# Substitutions in a nanobody against a bacterial DUF2703 domain-containing protein

Target, a bacterial DUF2703 domain-containing protein: MNVKILVLYNNSCPSFEEAMVRIKEVIQENNFSTELTTKLLTSDEEAEKWKFIGSPTILINDKDIDPVDSNVFRLDNCRVYIKEDGNISPIPSKAIIKNALLNN

Starting nanobody, numbered sequentially along the chain: QVQLQESGGGLVQAGGSLRLSCAASERISSISAMGWYRQAPGKEREFVATISRFGNTFYADSVKGRFTISRDNAKNTVYLQMNSLKPEDTAVYYCAAYSFRISGTDSYWGQGTQVTVSS

The predicted pose of the binder on its target:
């Protein structure tokens, strides 16, 4: 019953630390049972292998938390999430994270 | 500080097409993401499309398959190609630019361009 969370990021991502904090807050606030790990990507070859569309990318049981139709896999991509109010952010809202965990 | 200038709005018949342009005062290759929002009279502003720094695109469900966002770094411009236009697409369209920083996300907005779709 452990949900696997994997956060993919690049070395220059300004949003990685806040993303990790927000994920941990959602886990703690809702008592989810999770295995949280991270992977630093270092090349465009790795970005292609992981279908990485930008930093940070969050996978829950190997599925992107907010899937998009894109084939642009570059190490230096910034990830974009569309929040409930329509605003964009490099970090998903707590609601997006919680709903993804509940649906796994 | 990023200044944005939209153009390309106008009046068009339902089923028609328009292409909006957004020229930026800074290199768009250095901006984290750029996008389009729209606001119809009496409604809240809604997300339309965004394009990330290296070209990943994101669309509202209401425009998927009809609208295409693109960028031209040489012209320092982002475009919104709007096809199969419907009366409900009538709105002021705003260009936005975003810079993702450790301290948060800074946003910059254009003045808007009117799109009117007649039935």
């Amino acid at each position: 019953m452990n949900v696997k969370i994997l956060v993919l990021y690049n070395n220059s991502c300004p949003s990685f630390e806040e993303a990790m904090v927000r994920i941990k807050e959602v886990i703690q606030e809702n008592n989810f049972s999770t295995e949280l790990t991270t992977k630093l990507l270092t090349s465009d070859e790795e970005a292609e292998k992981w279908k990485f569309i930008g930093s940070p990318t969050i996978l829950i049981n190997d599925k992107d938390i907010d899937p998009v139709d894109s084939n642009v896999f570059r190490l230096d991509n910034c990830r974009v999430y569309i929040k409930e109010d329509g605003n964009i952010s490099p970090i998903p809202s707590k609601a997006i994270i919680k709903n993804a965990l509940l649906n796994n | 500080q990023v200044q944005l200038q939209e153009s390309g709005g106008g009046l068009v018949q339902a089923g028609g097409s328009l292409r909006l342009s957004c020229a930026a005062s800074e290199r768009i290759s250095s901006i984290s993401a750029m996008g389009w929002y729209r606001q119809a009279p009496g409604k809240e502003r809604e997300f339309v499309a965004t394009i990330s720094r290296f070209g990943n695109t994101f669309y509202a469900d209401s425009v998927k398959g009809r609208f295409t966002i693109s960028r031209d770094n040489a012209k320092n411009t982002v475009y919104l190609q709007m096809n199969s236009l419907k009366p409900e697409d009538t709105a002021v369209y705003y260009c936005a630019a975003y810079s993702f920083r450790i301290s948060g996300t800074d946003s910059y907005w254009g003045q808007g361009t009117q799109v009117t779709v007649s039935s």

All structures and outcomes reflect a model's predictions, and none was measured in a laboratory.

## Trial 1: F54Y, Y98F, I102E

F54Y in the nanobody's CDR2 loop, with Y98F and I102E in CDR3, left the ranking essentially unchanged. Both aromatic replacements kept their target partners: R74, D76 and N77 for position 54, and I88 for position 98. E102 only grazed target P14, which isoleucine had rested against. The starting design remained the reference, the running best on which each trial was built.

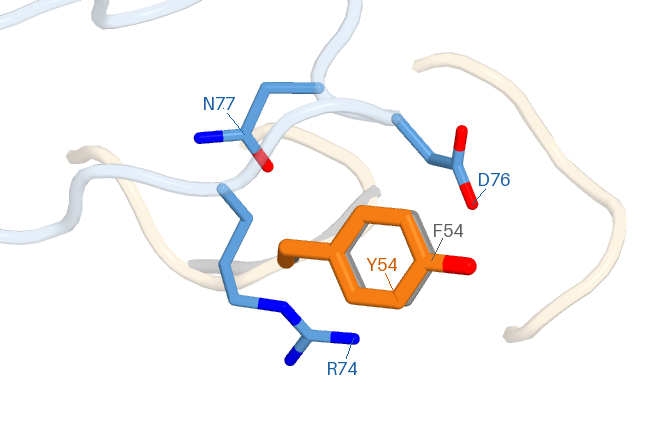
F54Y beside target R74, D76 and N77, with the old side chain gray, the new one orange and target residues blue. In every panel, a dashed line is a polar contact in that particular model; the text counts only contacts that most of the models share.

## Trial 2: F58Y, I102S

With F58Y in CDR2 and I102S in CDR3, the nanobody ranked higher and became the reference. Y58 lay against target V68 and V80, as phenylalanine had, and S102 still met target P14. Both substitutions added polarity, but the unchanged contacts did not explain the gain.

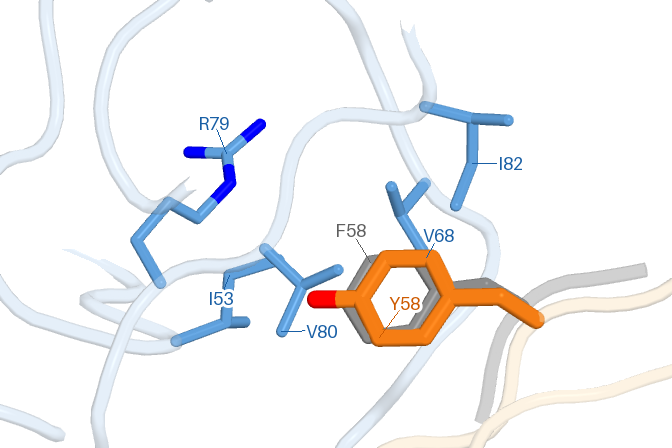
F58Y near target V68, V80 and I82.

## Trial 3: G55Q, F100S

G55Q in CDR2 and F100S in CDR3 made binding far less likely, by the model, and the variant could not be placed reliably. G55 had only brushed target V72, whereas F100 had covered target C78, V80, S89 and P90. Removing a large ring from this mostly nonpolar patch was a plausible cause, although G55Q may have contributed.

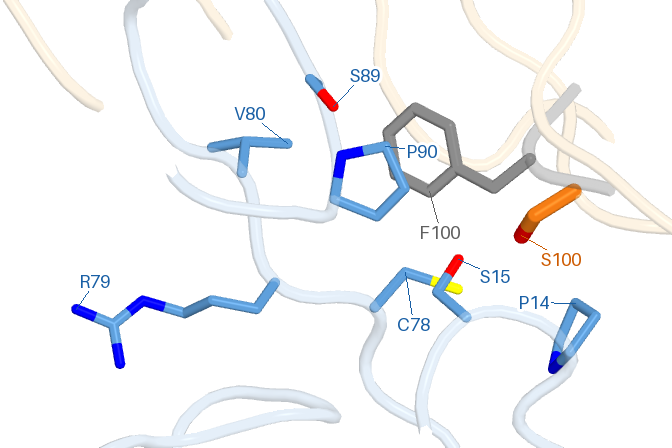
F100S with target C78, V80, S89 and P90.

## Trial 4: S52T, Y58L

The CDR2 pair S52T and Y58L ranked about level with the reference and was not kept. T52 hydrogen-bonded to target N77 and met target V80 more fully than serine had. Position 58 exchanged target V68 and V80 for I82. Gains and losses may have offset each other.

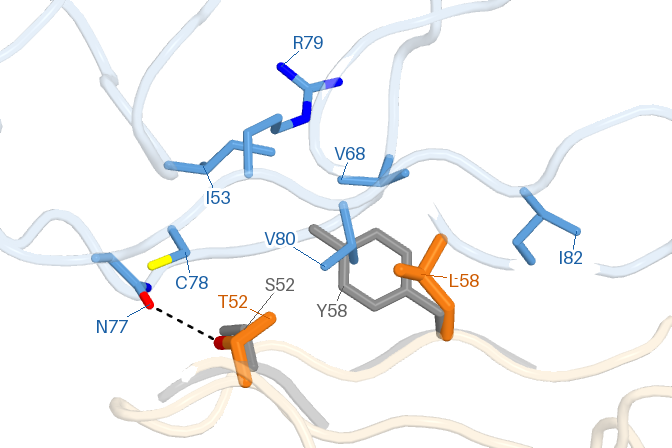
Y58L and S52T near target V68, N77, V80 and I82.

## Trial 5: F54Y, F100N

Combining F54Y with F100N lowered the ranking sharply. Y54 preserved the contacts of phenylalanine, but the smaller, polar N100 lost target C78, V80 and S89 and lay against only P14 and P90. Since F54Y had been tolerated in trial 1, F100N was the likelier cause.

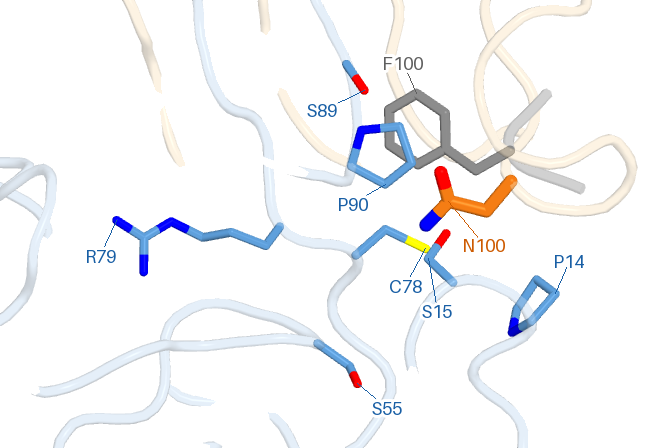
F100N with target P14, C78, S89 and P90.

## Trial 6: S52R, R53L

A variant carrying S52R and R53L in CDR2 ranked far lower, and no dependable complex was predicted. In the reference, S52 had made only faint contact with target C78 and V80, and R53 with target D76. A bulky arginine at position 52 may have crowded the interface, but its effect could not be separated from that of R53L.

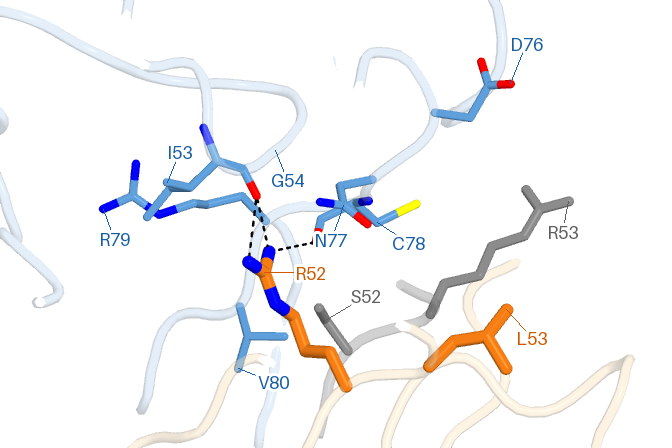
S52R and R53L near target D76, C78 and V80.

## Trial 7: Y58F, F100I

Y58F and F100I together left the nanobody much less likely to bind, by the model. I100 lost target C78 and V80 while gaining I88, and F58 moved from target V68 and V80 to I82 and E84. The binder shifted, and its F54 lost target R74 and D76. A branched side chain may have been a poor replacement for the flat ring at position 100.

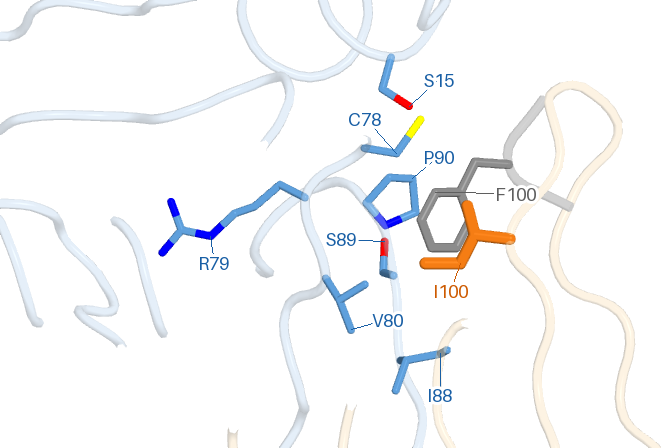
F100I among target C78, V80, I88 and P90.

## Trial 8: N56T, Y98V, T105Y

The ranking fell with N56T in CDR2 plus Y98V and T105Y in CDR3. N56 had hydrogen-bonded to target S70, N77 and the backbone of V72, whereas the shorter threonine kept only the bond to N77. V98 still met target I88, and position 105 stayed peripheral. The reduced polar network offered one explanation, though no substitution was tested alone.

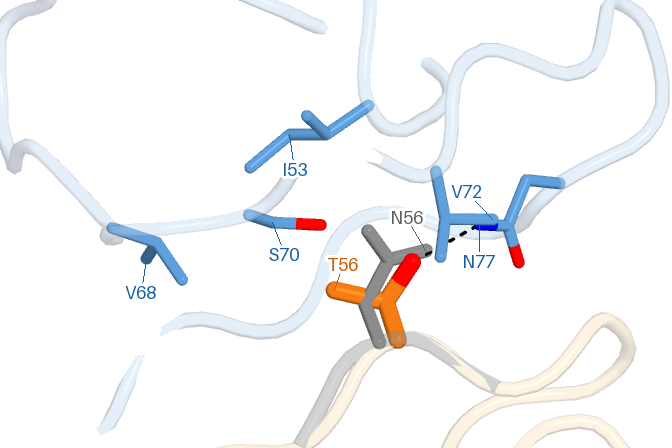
N56T beside target S70, V72 and N77.

## Trial 9: T50N, F54D, Y98I

T50N and F54D in CDR2, together with Y98I, ranked far below the reference. N50 and I98 both contacted target I88. D54 kept target N77 but lost R74 and D76, and binder N56 lost its bonds to target V72 and N77. A negative charge near target D76, or an amide against the nonpolar I88, may have been unfavorable.

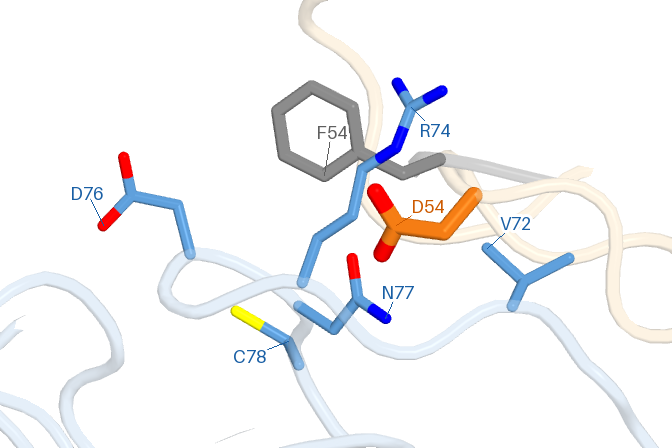
F54D near target R74, D76 and N77.

## Trial 10: N56F, F100Y, T105L

By the model, N56F, F100Y and T105L made the nanobody far less likely to bind, and its placement became uncertain. Phenylalanine could not supply the side-chain hydrogen bonds of N56, and Y100 added a hydroxyl to a ring that had faced a largely nonpolar patch. T105 had merely skimmed target P90. The individual effects were unresolved.

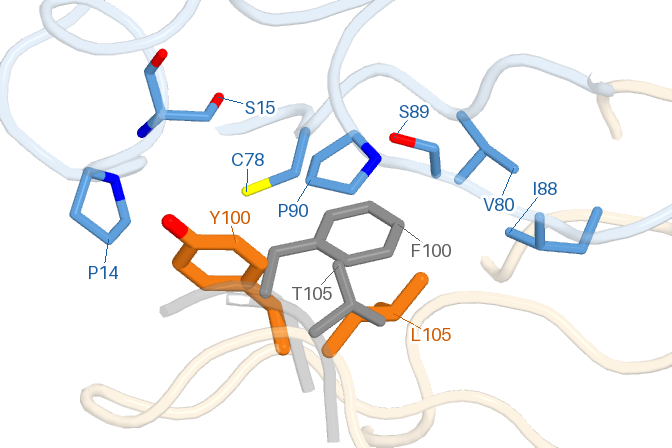
F100Y and T105L with target C78, V80, I88 and P90.

## Trial 11: S32A, G55N

S32A in CDR1 and G55N in CDR2 made little difference to the ranking, so the reference stood. Position 32 lost target C78, and neither new residue held a consistent contact. Binder N56 also lost its bonds to target V72 and N77, suggesting that these particular bonds were dispensable.

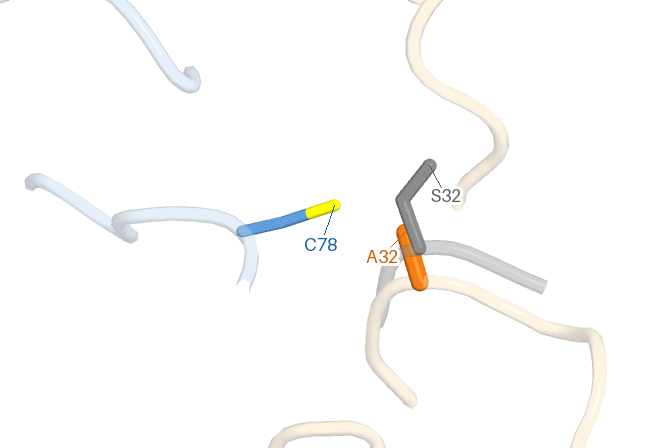
S32A beside target C78.

## Trial 12: S32N, F54S

S32N with F54S raised the ranking, and both were carried forward. N32 only grazed target C78, while S54 kept target N77 but gave up R74 and D76. Binder T50 and F100 gained contact with target I88, and N56 again lost its bonds to target V72 and N77. Closer seating on I88 may have outweighed the losses, though the contacts gave no clear explanation.

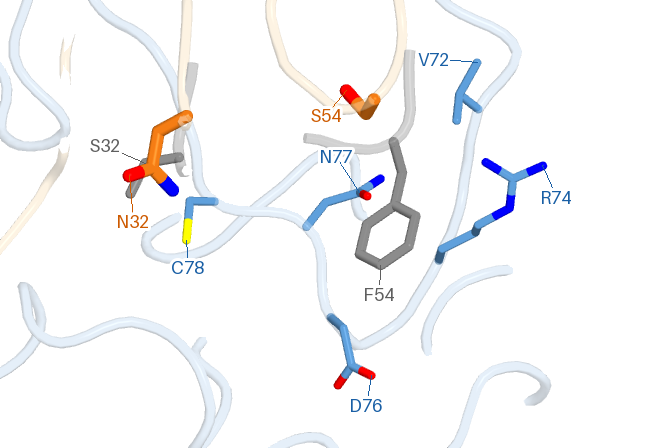
F54S and S32N near target R74, D76, N77 and C78.

## Trial 13: T50D, Y58R

The CDR2 substitutions T50D and Y58R ranked far lower than the new reference and yielded no reliable binding arrangement. T50 had rested on target I88, and Y58 on target V68, V80 and I82. Burying charged groups against these hydrocarbon side chains would probably have been costly.

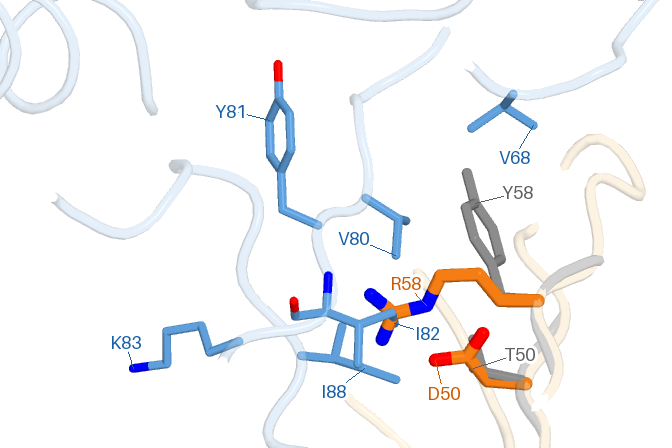
Y58R and T50D, overlaid on the reference's pose, with target V68, V80, I82 and I88.

## Trial 14: S54L, F100I

Predicted binding became much less likely with S54L and F100I. L54 reached target R74, D76 and N77, and binder R53 formed a salt bridge with D76. However, I100 retained only target C78 and P90, losing V80, I88 and S89. The added CDR2 contacts apparently could not compensate for poorer coverage of the nonpolar surface.

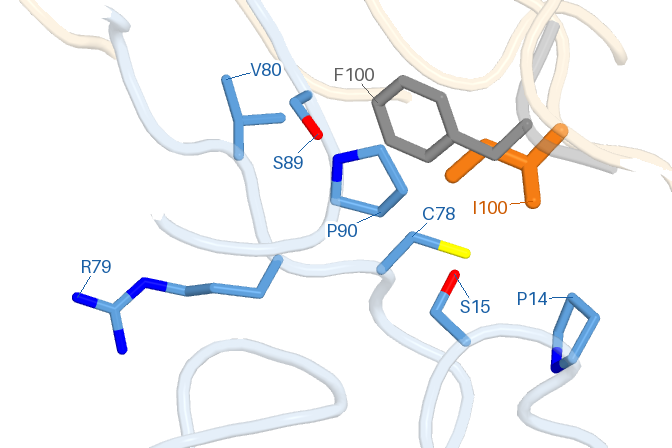
F100I with target C78, V80, S89 and P90.

## Trial 15: T50V, S54F, Y58I

T50V, S54F and Y58I, all in CDR2, made the nanobody more likely to bind, by the model, and this variant became the reference. V50 contacted target V80 as well as I88, and I58 kept target V68, V80 and I82. F54 regained target R74 and D76, while binder N56 recovered its bonds to target N77 and the V72 backbone. Exchanging threonine's hydroxyl for a methyl plausibly suited the nonpolar surface, but the gain belonged to the combination.

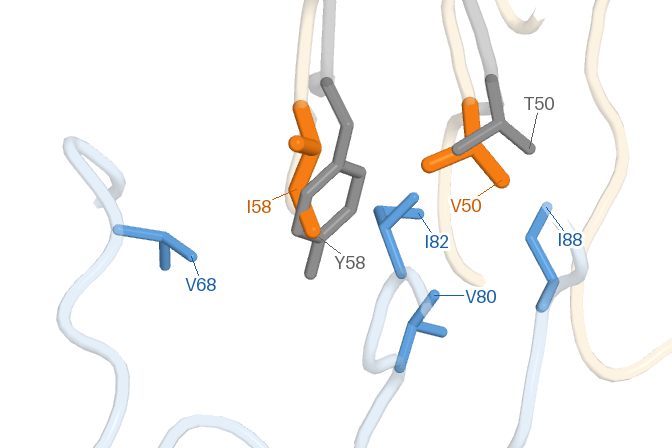
Y58I and T50V beside target V68, V80, I82 and I88.

## Trial 16: S52T, F54Q

With S52T and F54Q, the design ranked lower. T52 met target V80, but binder V50 lost it. Q54 hydrogen-bonded to the backbone of target D76 and C78 while losing R74, and binder N56 traded its bonds to target V72 and N77 for one to the I53 backbone. New hydrogen bonds thus did not ensure a higher rank.

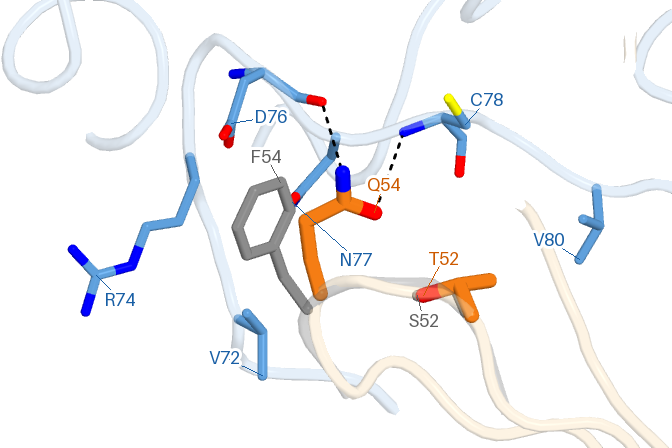
F54Q and S52T near target R74, D76, C78 and V80.

## Trial 17: N56D, F100I, R101F

N56D, combined with F100I and R101F in CDR3, sent the ranking far lower, and the model settled on no trustworthy orientation. The substitutions put a charge at a hydrogen-bonding position, removed the ring spanning target P14, C78, V80, I88 and P90, and replaced an arginine that had scarcely reached P14. Earlier trials cast suspicion on F100I without isolating it.

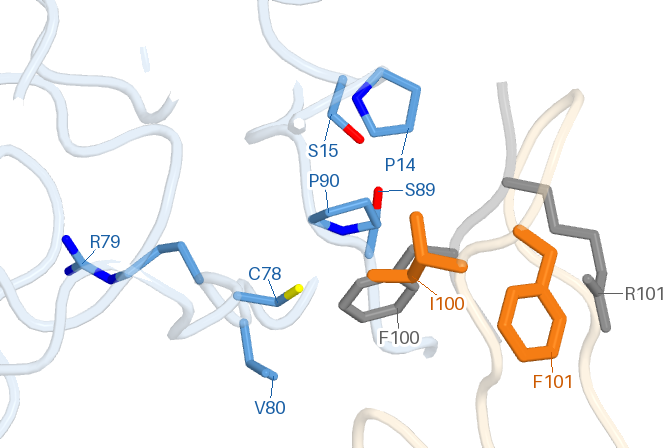
F100I and R101F with target P14, C78, V80 and P90.

## Trial 18: F100M, S102V

The CDR3 pair F100M and S102V was far less likely to bind, by the model. V102 made fuller contact with target P14 than serine had, but M100 kept only target P90 among the ring's former partners. Hydrophobicity alone therefore appeared insufficient at position 100.

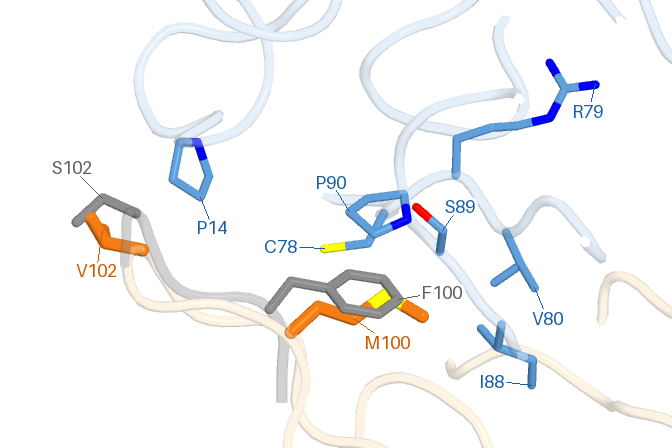
F100M and S102V near target P14, V80, I88 and P90.

## Final design and predicted preferences

The trial 15 variant was the best overall. It carried S32N, T50V, F58I and I102S relative to the start, ranked far above it, and had a confidently predicted interface.

Final nanobody: QVQLQESGGGLVQAGGSLRLSCAASERISSINAMGWYRQAPGKEREFVAVISRFGNTIYADSVKGRFTISRDNAKNTVYLQMNSLKPEDTAVYYCAAYSFRSSGTDSYWGQGTQVTVSS

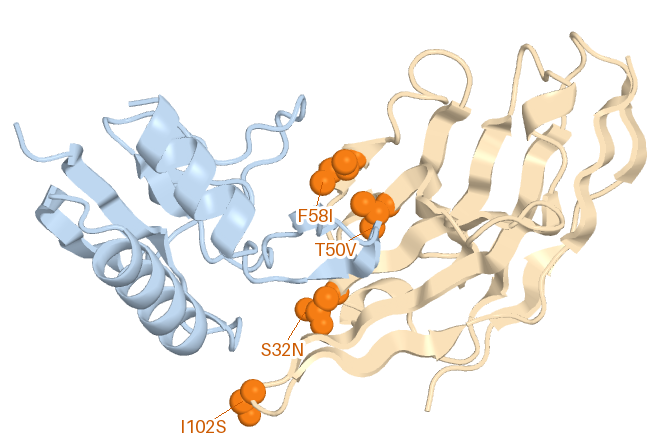
The final complex, with the target pale blue, the nanobody pale orange and side chains that differ from the start as orange spheres.

The predictions favored broad nonpolar coverage of the target around V80, I82, I88 and P90. Phenylalanine at binder position 100 appeared central: every variant that replaced it ranked far lower, although each also carried other substitutions. Valine at 50, isoleucine or an aromatic residue at 58, and a ring at 98 suited the same surface. From the nanobody's framework, F47 met target I82 and I88, and Y37 hydrogen-bonded to the backbone of target G86.

At the more polar edge, the predictions favored keeping binder N56 near target S70, V72 and N77. Position 54 was more permissive, with phenylalanine, tyrosine and serine each appearing in variants that held or raised their rank. Combinations to avoid, by the model, were those that replaced binder F100 or N56, put a charge at 50 or 58, placed aspartate or glutamine at 54, or paired arginine at 52 with leucine at 53.